The target is a GAF domain-containing protein from Burkholderiales, and the sequence used here may be just one domain of it.

Target sequence: MTEPTFLIELQHALKEGGLMGGLTWLNRRVPHRYTVVYRFDGEAFYTIALVDKLGEPMPDLFVRVPFEDSFCQFSIGIGQFKTADSVKDQRLDGHLHQATVQSYVGLPLTRPLVGLYGTFCHLDLVPQVISDTEFAFLQQAAPLVAEHLPATTAKA

The site combines helical residues (Phe67, Glu68, Gln73, Phe74, Ile76, Gly77 and Ile78) with strand residues (Phe40 and Val114 to Leu116). Loops contribute Asp41 to Glu43, Gly79, Gln80 and Leu113. All structures and binding outcomes here are computed predictions, not measurements.

Starting design, an 86-residue minibinder: SERIREIFRRYERILARHFRNSALFVRVMFKFYERLFESFLNQGMSPREAVRELRRMIEQFIARNNDPDLARRLREFLDELEEEAQ

Here is the predicted structure of the unmutated complex.
Amino acid sequence: MTEPTFLIELQHALKEGGLMGGLTWLNRRVPHRYTVVYRFDGEAFYTIALVDKLGEPMPDLFVRVPFEDSFCQFSIGIGQFKTADSVKDQRLDGHLHQATVQSYVGLPLTRPLVGLYGTFCHLDLVPQVISDTEFAFLQQAAPLVAEHLPATTAKA
Amino acid sequence: SERIREIFRRYERILARHFRNSALFVRVMFKFYERLFESFLNQGMSPREAVRELRRMIEQFIARNNDPDLARRLREFLDELEEEAQ
């Protein structure tokens, strides 16, 4: 199976089901329980869309995450970020959520002419691994996800 | 030091003005970079060592971003930090 075929499938999922359709399709490709799109408002990350493999109510932990407490700060500042076992990752020592969000994969979501919107993430409350091939695919998927983000003026 | 903090603030402003469509992204990046730099100092690194580590991370960002104008400005920032940290 080739990456171009998967991108076509993602485009179809986004077209048919919008942002949630695309996130559901992406979440099925990884063991991580959650797939989340966050919007960044300059101070904190707010959940815009969340897929939970278990279909349970969103934990309070995911609703609003201040910049300094979020692993998303690394996704933005480095351009990508992943940790398979946050408890063992010294880069995350001292972060409020290190013991709770135990695996994370994140990428910034930017729009041409608009700039930084927020982040796309896979994450779990237990350790999880993303393959290098899937992470490379996710880099190609992020711009397609970004095309289906709600308008930034929606907060008004 | 205060001179190093001024370099962070100056380049944040310069890049935010030059990349108006990405001004929020630039401000968030520099907030993160300043916190990393301070974290490196708190871990016991010298300013020179901290700048070296910051350069390593920013070069990773540059490699993934594919924006030559932003890359040039970030490298100017790092060069000025390095000179002040000597």
């Amino acid at each position: 199976m080739t990456e171009p075929t998967f991108l076509i499938e993602l485009q179809h999922a986004l077209k048919e089901g919008g942002l949630m359709g695309g996130l559901t399709w992406l979440n099925r490709r990884v063991p991580h329980r959650y797939t989340v799109v966050y919007r960044f408002d300059g101070e904190a990350f707010y959940t815009i869309a969340l897929v939970d493999k278990l279909g349970e109510p969103m934990p309070d932990l995911f609703v609003r995450v201040p910049f300094e407490d979020s692993f998303c700060q690394f996704s933005i500042g480095i351009g990508q970020f992943k940790t398979a076992d946050s408890v063992k990752d010294q880069r995350l020592d001292g972060h409020l959520h290190q013991a709770t969000v135990q695996s994370y994969v994140g990428l910034p979501l930017t729009r041409p002419l608009v700039g930084l919107y927020g982040t796309f993430c896979h994450l779990d409350l237990v350790p999880q691994v993303i393959s290098d091939t899937e992470f490379a695919f996710l880099q190609q998927a992020a711009p397609l996800v970004a095309e289906h983000l709600p308008a930034t003026t929606a907060k008004a | 030091s205060e001179r190093i903090r001024e370099i962070f603030r100056r380049y944040e402003r310069i890049l935010a003005r030059h990349f108006r469509n990405s001004a929020l992204f630039v401000r968030v990046m520099f907030k993160f970079y300043e916190r990393l730099f301070e974290s490196f100092l708190n871990q016991g690194m010298s300013p020179r060592e901290a700048v070296r580590e910051l350069r390593r991370m920013i070069e990773q960002f540059i490699a993934r971003n594919n924006d030559p104008d932003l890359a040039r400005r970030l490298r100017e920032f790092l060069d000025e930090l390095e000179e002040e940290a000597q």

The binder meets the site mainly through its second helix, with further contacts from its third helix and from Asn21 in a loop. Each mutant is made from, and compared with, the best design so far, called the template. Mutations are always in the binder.

What is the expected affinity change for Val28 to Glu together with Phe32 to Gly? Both sit in the second helix, where Val28 rests against the target's Phe40, Phe67, Ile76 and Leu116, and Phe32 against its Phe67, Gln73, Phe74, Gly77 and Ile78.

A decrease is predicted, so the template stays. The mutant has no reliable placement on the target. Bringing a charge to a hydrophobic patch and removing a large ring could each be costly, and this pair cannot separate the two.

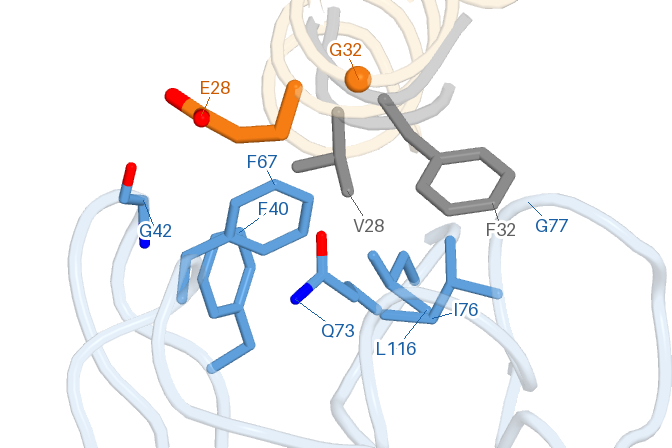
Val28 to Glu and Phe32 to Gly, laid onto the earlier pose near the target's Phe40, Phe67 and Ile76, with old side chains gray, new ones orange and target residues blue. These views use one predicted model apiece and draw its polar contacts as dashes; the text counts only contacts that most of the models share.

Do Phe25 to Met and Met29 to Ala make a better or a worse binder? In the second helix, Phe25 lies against the target's Ile76 and Leu116, while Met29 only grazes Ile76.

A better binder is predicted, and it becomes the template. Met25 contacts the target's Pro108 and Leu116, Ala29 brushes Gly77, and the binder's Arg64 gains contact with Gly79, including a hydrogen bond to its backbone. Less bulk may let the helices settle more closely, though neither mutation can be credited alone.

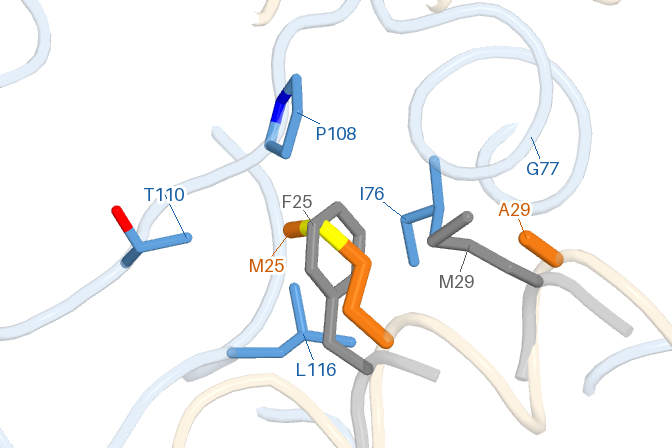
Phe25 to Met and Met29 to Ala, with the target's Ile76, Gly77, Pro108 and Leu116.

Is Phe32 to Asn an upgrade? In this template, the ring lies against the target's Gln73, Phe74, Gly77 and Ile78.

No, it is a large predicted downgrade and is dropped. No dependable bound arrangement emerges. The target's Gly77 has no side chain, leaving room for a flat ring against the helix, and a small polar amide probably cannot cover that surface.

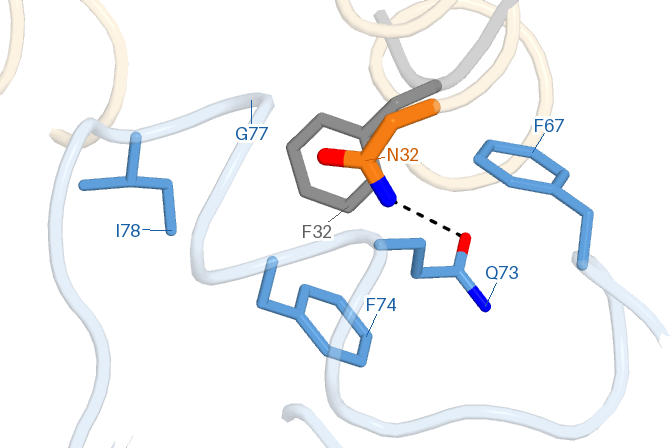
Phe32 to Asn, with the target's Phe67, Gln73, Phe74, Gly77 and Ile78.

Where does Phe32 to Tyr stand relative to the template? This mutation adds a hydroxyl to the same ring that covers the target's Gln73, Phe74, Gly77 and Ile78.

It falls far behind in predicted binding, and the template is unchanged. The model cannot place it with confidence. Aromatic character alone seems insufficient, perhaps because the hydroxyl finds neither room nor a hydrogen-bond partner.

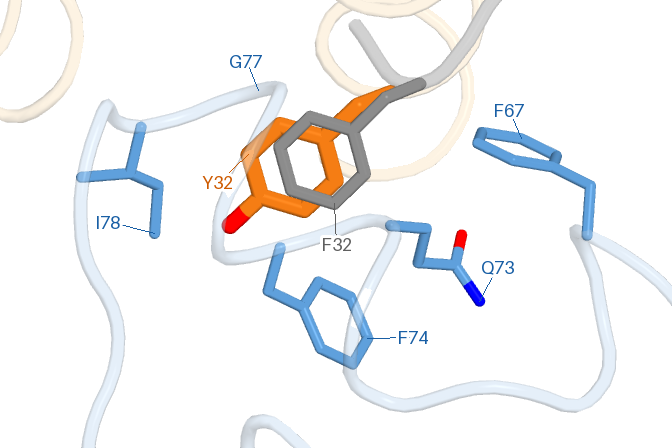
Phe32 to Tyr, shown beside the target's Gln73, Phe74, Gly77 and Ile78.

After Asn21 to Trp and Phe32 to Asp, how well does the binder bind? Asn21, in a loop, lightly touches the target's Leu113, Val114 and Gly115, and Phe32 covers the patch around Gly77.

It is predicted to bind far less well, and neither mutation is kept. Its position on the target is uncertain. A carboxylate in place of the ring is a plausible cause, given the earlier results at 32, but the effect of Trp21 remains unknown.

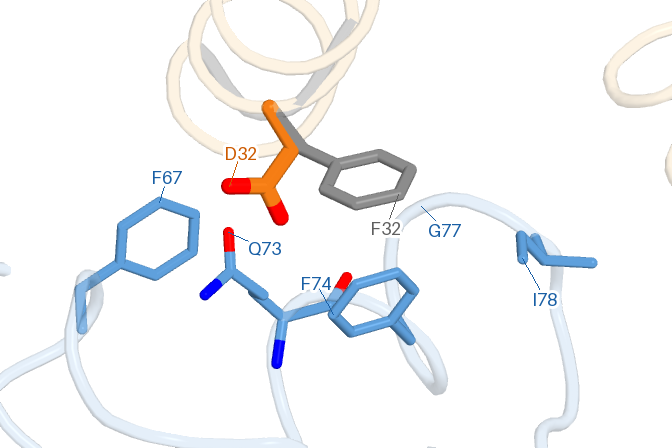
Phe32 to Asp, laid onto the earlier pose by the target's Phe67, Phe74, Gly77 and Ile78.

What is the expected affinity change for Ala29 to Pro? Ala29 sits within the second helix and makes only slight contact with the target's Gly77.

A large decrease is expected, so Ala29 stays. No convincing complex is found. Proline lacks the backbone NH needed for helical hydrogen bonding, so it probably distorts the helix that presents Phe32 and Tyr33.

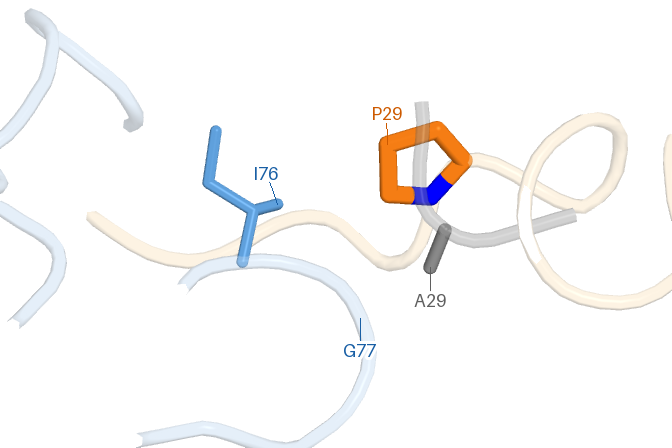
Ala29 to Pro, laid onto the earlier pose beside the target's Ile76 and Gly77.

Do Phe32 to Ile and Tyr33 to Asn improve or worsen the binder? Phe32 contacts the target's Gln73, Phe74, Gly77 and Ile78, while its neighbor Tyr33 leans on Gly77 and hydrogen-bonds to that residue's backbone.

The prediction is a much worse binder, which is set aside without a trustworthy pose. Isoleucine is hydrophobic but branched rather than flat, and asparagine is much shorter than tyrosine. Either mismatch could account for the loss.

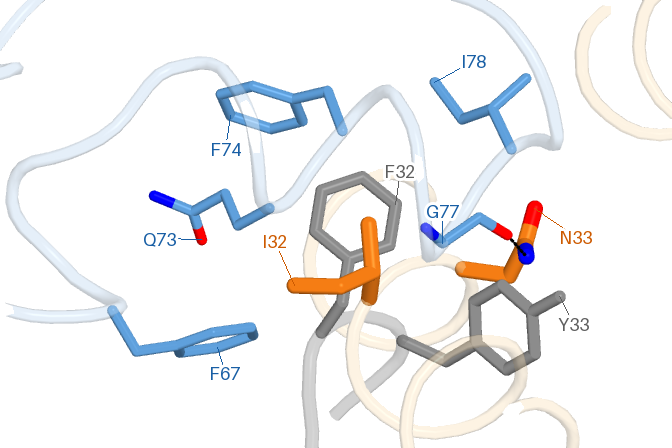
Phe32 to Ile and Tyr33 to Asn, with the target's Gln73, Phe74, Gly77 and Ile78.

Is Tyr33 to His, on its own, an upgrade? It replaces the ring that touches the target's Gly77 and hydrogen-bonds to its backbone.

No, the model predicts a steep downgrade, and Tyr33 is retained. The mutant cannot be placed reliably. Histidine can form hydrogen bonds, but it probably lacks the reach of tyrosine's hydroxyl. With Phe32 intact, this result shows that position 33 matters in its own right.

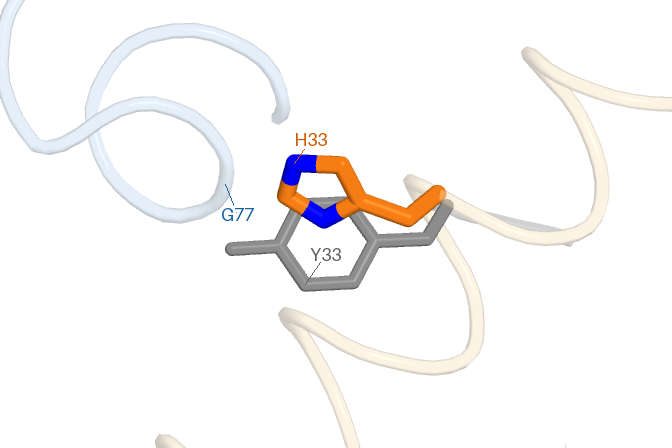
Tyr33 to His, with the target's Gly77.

Where does Phe32 to Trp stand against the template? A larger ring system now replaces the one lying on the target's Gln73, Phe74, Gly77 and Ile78.

Its predicted binding is far behind, so the template holds. Again there is no credible bound position. Since both smaller and larger replacements fare badly, the site appears to fit phenylalanine closely in size and shape.

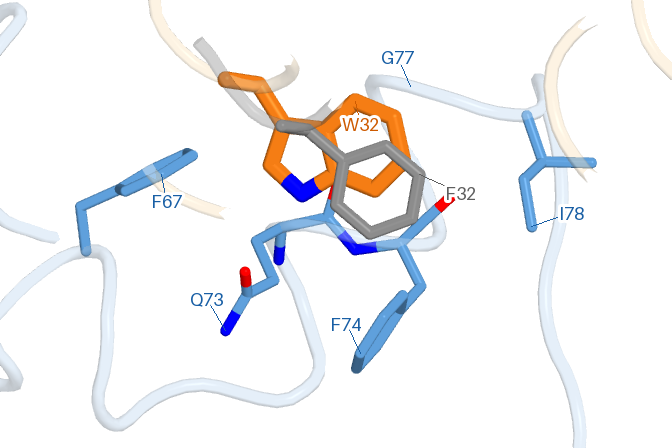
Phe32 to Trp, among the target's Phe67, Gln73, Phe74, Gly77 and Ile78.

After Arg64 to Asn, how well does the binder bind? Arg64, in the third helix, lies along the target's Gly79 and Gln80 and hydrogen-bonds to the Gly79 backbone, Gln80 and Gln139.

It is predicted to bind better, and this mutant is the new template. Asn64 still contacts Gly79 and Gln80, but trades the old hydrogen bonds for one to the backbone of the target's Ile78. A short amide may suit this close approach, with less flexibility to lose on binding than arginine.

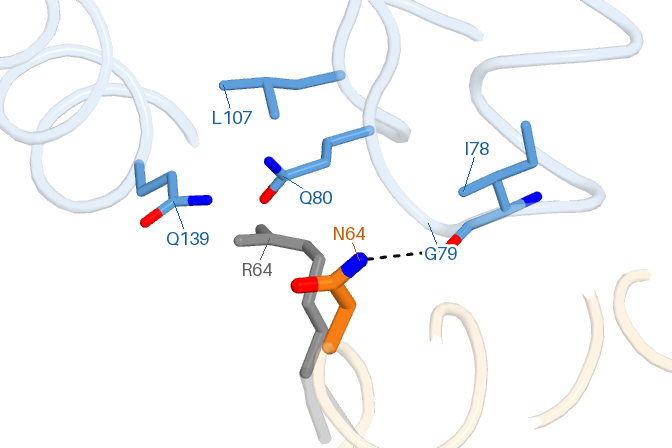
Arg64 to Asn, with the target's Ile78, Gly79, Gln80 and Gln139.

What affinity change is expected for Ala29 to Leu? The alanine now just skims the target's Ile76 and Gly77.

None to speak of is predicted, and Ala29 remains. Leu29 makes fuller contact with Gly77 without apparent benefit. This position seems to tolerate helix-friendly side chains of different sizes while contributing little itself.

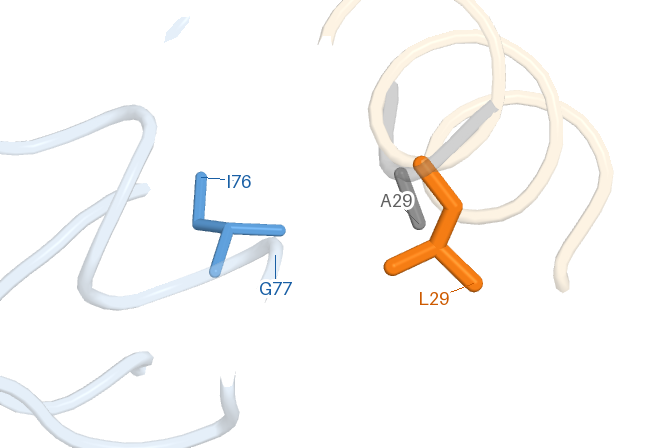
Ala29 to Leu, with the target's Ile76 and Gly77.

Is the binder better or worse with Ala29 to Ser and Phe32 to His? Ala29 grazes the target's Ile76 and Gly77, and Phe32 covers Gln73, Phe74, Gly77 and Ile78.

It is predicted to be much worse and is not carried forward. The bound arrangement is unresolved. The smaller, polar ring at 32 is the likelier cause, given that position's sensitivity, although serine could also weaken the helix.

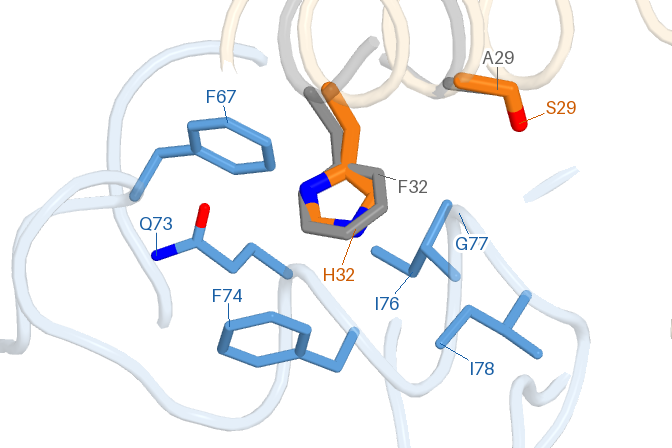
Ala29 to Ser and Phe32 to His, with the target's Phe74, Ile76, Gly77 and Ile78.

Is Val28 to Gly an upgrade? The valine sits against the target's hydrophobic Phe40, Phe67, Ile76 and Leu116.

Yes, it is a predicted upgrade and becomes the template. Gly28 only brushes Phe40, Phe67 and Ile76, but the binder's Lys31 gains a salt bridge to the target's Glu43, and Phe32 regains contact with Phe67. Glycine usually destabilizes helices, yet here removing the side chain may let its neighbors seat better.

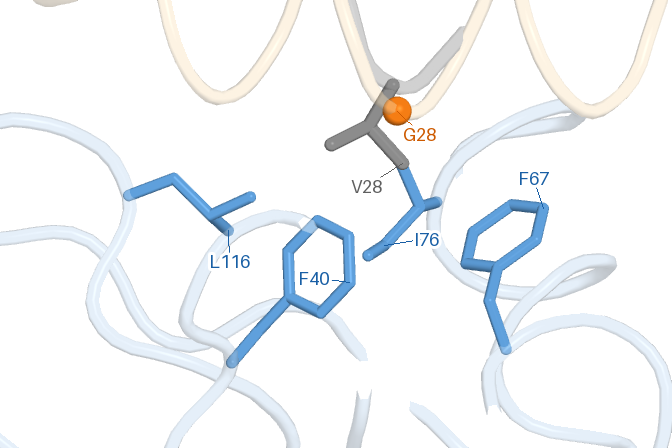
Val28 to Gly, with the target's Phe40, Phe67, Ile76 and Leu116.

Where does a mutant with Lys31 to Pro and Phe32 to Tyr stand? Lys31 pairs with the target's Glu43 and rests on Phe67, while Phe32 contacts Phe67, Gln73, Phe74, Gly77 and Ile78.

It is predicted to lie far behind the template, which is kept. No well-defined complex results. Tyr32 was already damaging by itself in an earlier template. Proline removes the charge needed for the salt bridge and may bend the helix, but its share of the loss is unknown.

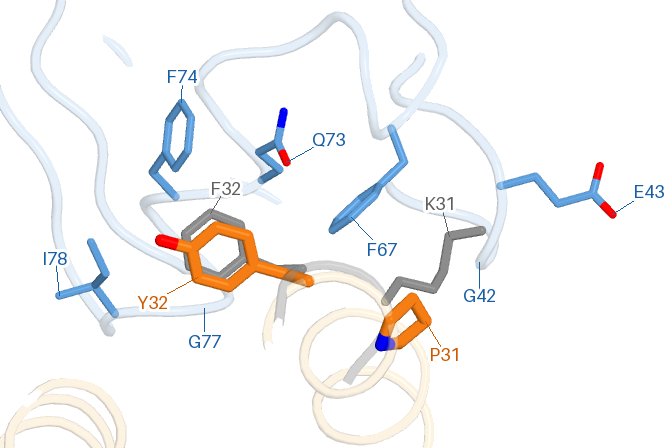
Lys31 to Pro and Phe32 to Tyr, with the target's Glu43, Phe67, Phe74 and Gly77.

After Met25 to Leu and Leu36 to Gln, how well does the binder bind? Both are in the second helix, where Met25 touches the target's Leu116 and Leu36 has no consistent target contact.

Better than before, by prediction, and both mutations enter the template. Leu25 keeps the contact with Leu116, Gln36 lightly touches the target's Phe74, and the binder's Met57 loses contact with Ile78. These changes do not clearly explain the gain or show which mutation supplies it.

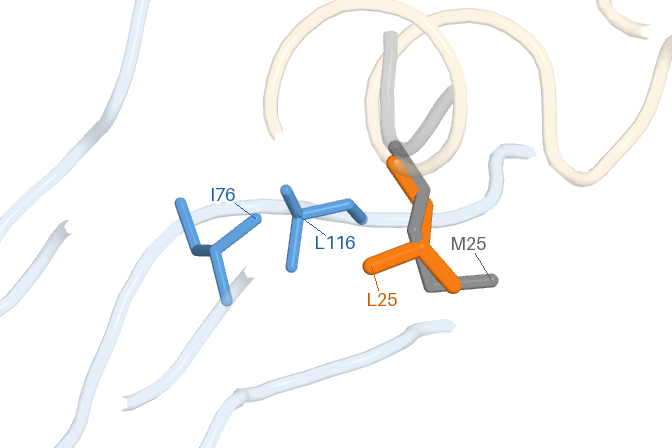
Met25 to Leu, with the target's Ile76 and Leu116.

What is the expected affinity change for Leu24 to Gln with Phe61 to Met? Leu24, in the second helix, rests on the target's Phe40 and Leu116. Phe61, in the third, lies against Gly77 and Ile78 and shares a backbone-to-backbone hydrogen bond with Ile78.

A large decrease is predicted, and the template stands. Gln24 keeps Phe40 but exchanges Leu116 for the target's Asp41 and Gly42. Met61 retains the Ile78 contact and hydrogen bond but loses Gly77. Weaker hydrophobic packing at either position could be responsible.

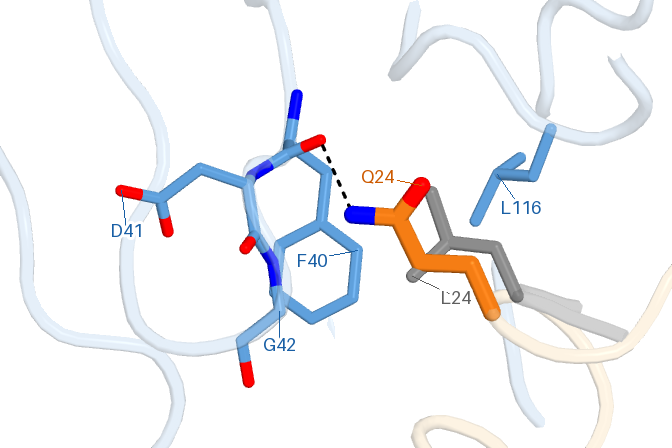
Leu24 to Gln, with the target's Phe40, Asp41, Gly42 and Leu116.

The best design overall carries Phe25 to Leu, Val28 to Gly, Met29 to Ala, Leu36 to Gln and Arg64 to Asn. Its predicted binding is far better than that of the start, and its interface is modelled with confidence.

Final design: SERIREIFRRYERILARHFRNSALLVRGAFKFYERQFESFLNQGMSPREAVRELRRMIEQFIANNNDPDLARRLREFLDELEEEAQ

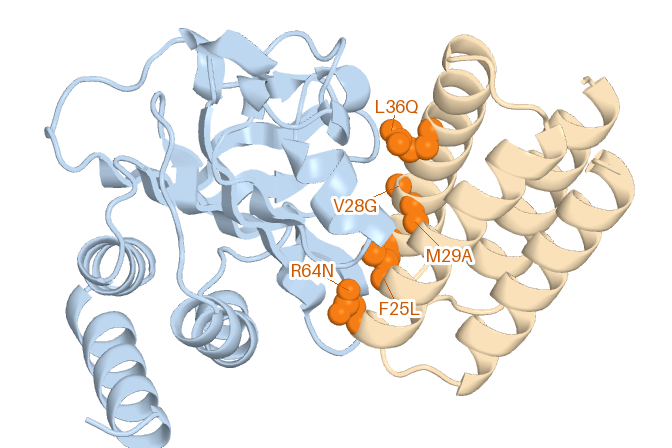
The whole final complex, with the target pale blue, the binder pale orange and side chains that differ from the start as orange spheres.

For this target, the predictions favor a binder that covers the helical patch around Gly77 with Phe32 and Tyr33. Position 32 appears to need phenylalanine specifically, since Asn, Tyr and Trp each fare far worse alone, and tyrosine at 33 supplies a backbone hydrogen bond that histidine seems unable to replace. In the third helix, a short amide at 64 is favored for bonding to the backbone of the target's Ile78, beside the binder's Gln60 and Phe61, which both contact that residue.

Near the target's Phe40 and Leu116, the predictions favor the leucines at 24 and 25, although the evidence for Leu24, Leu25 and Phe61 comes only from paired mutations. Glycine is preferred to valine at 28, with Lys31 reaching the target's Glu43 and Arg35 lying against its Phe67 and Glu68, while alanine suffices at 29. The predictions argue against proline within the second helix, replacing the rings at 32 or 33, and assuming that a larger side chain with more contact will bind better.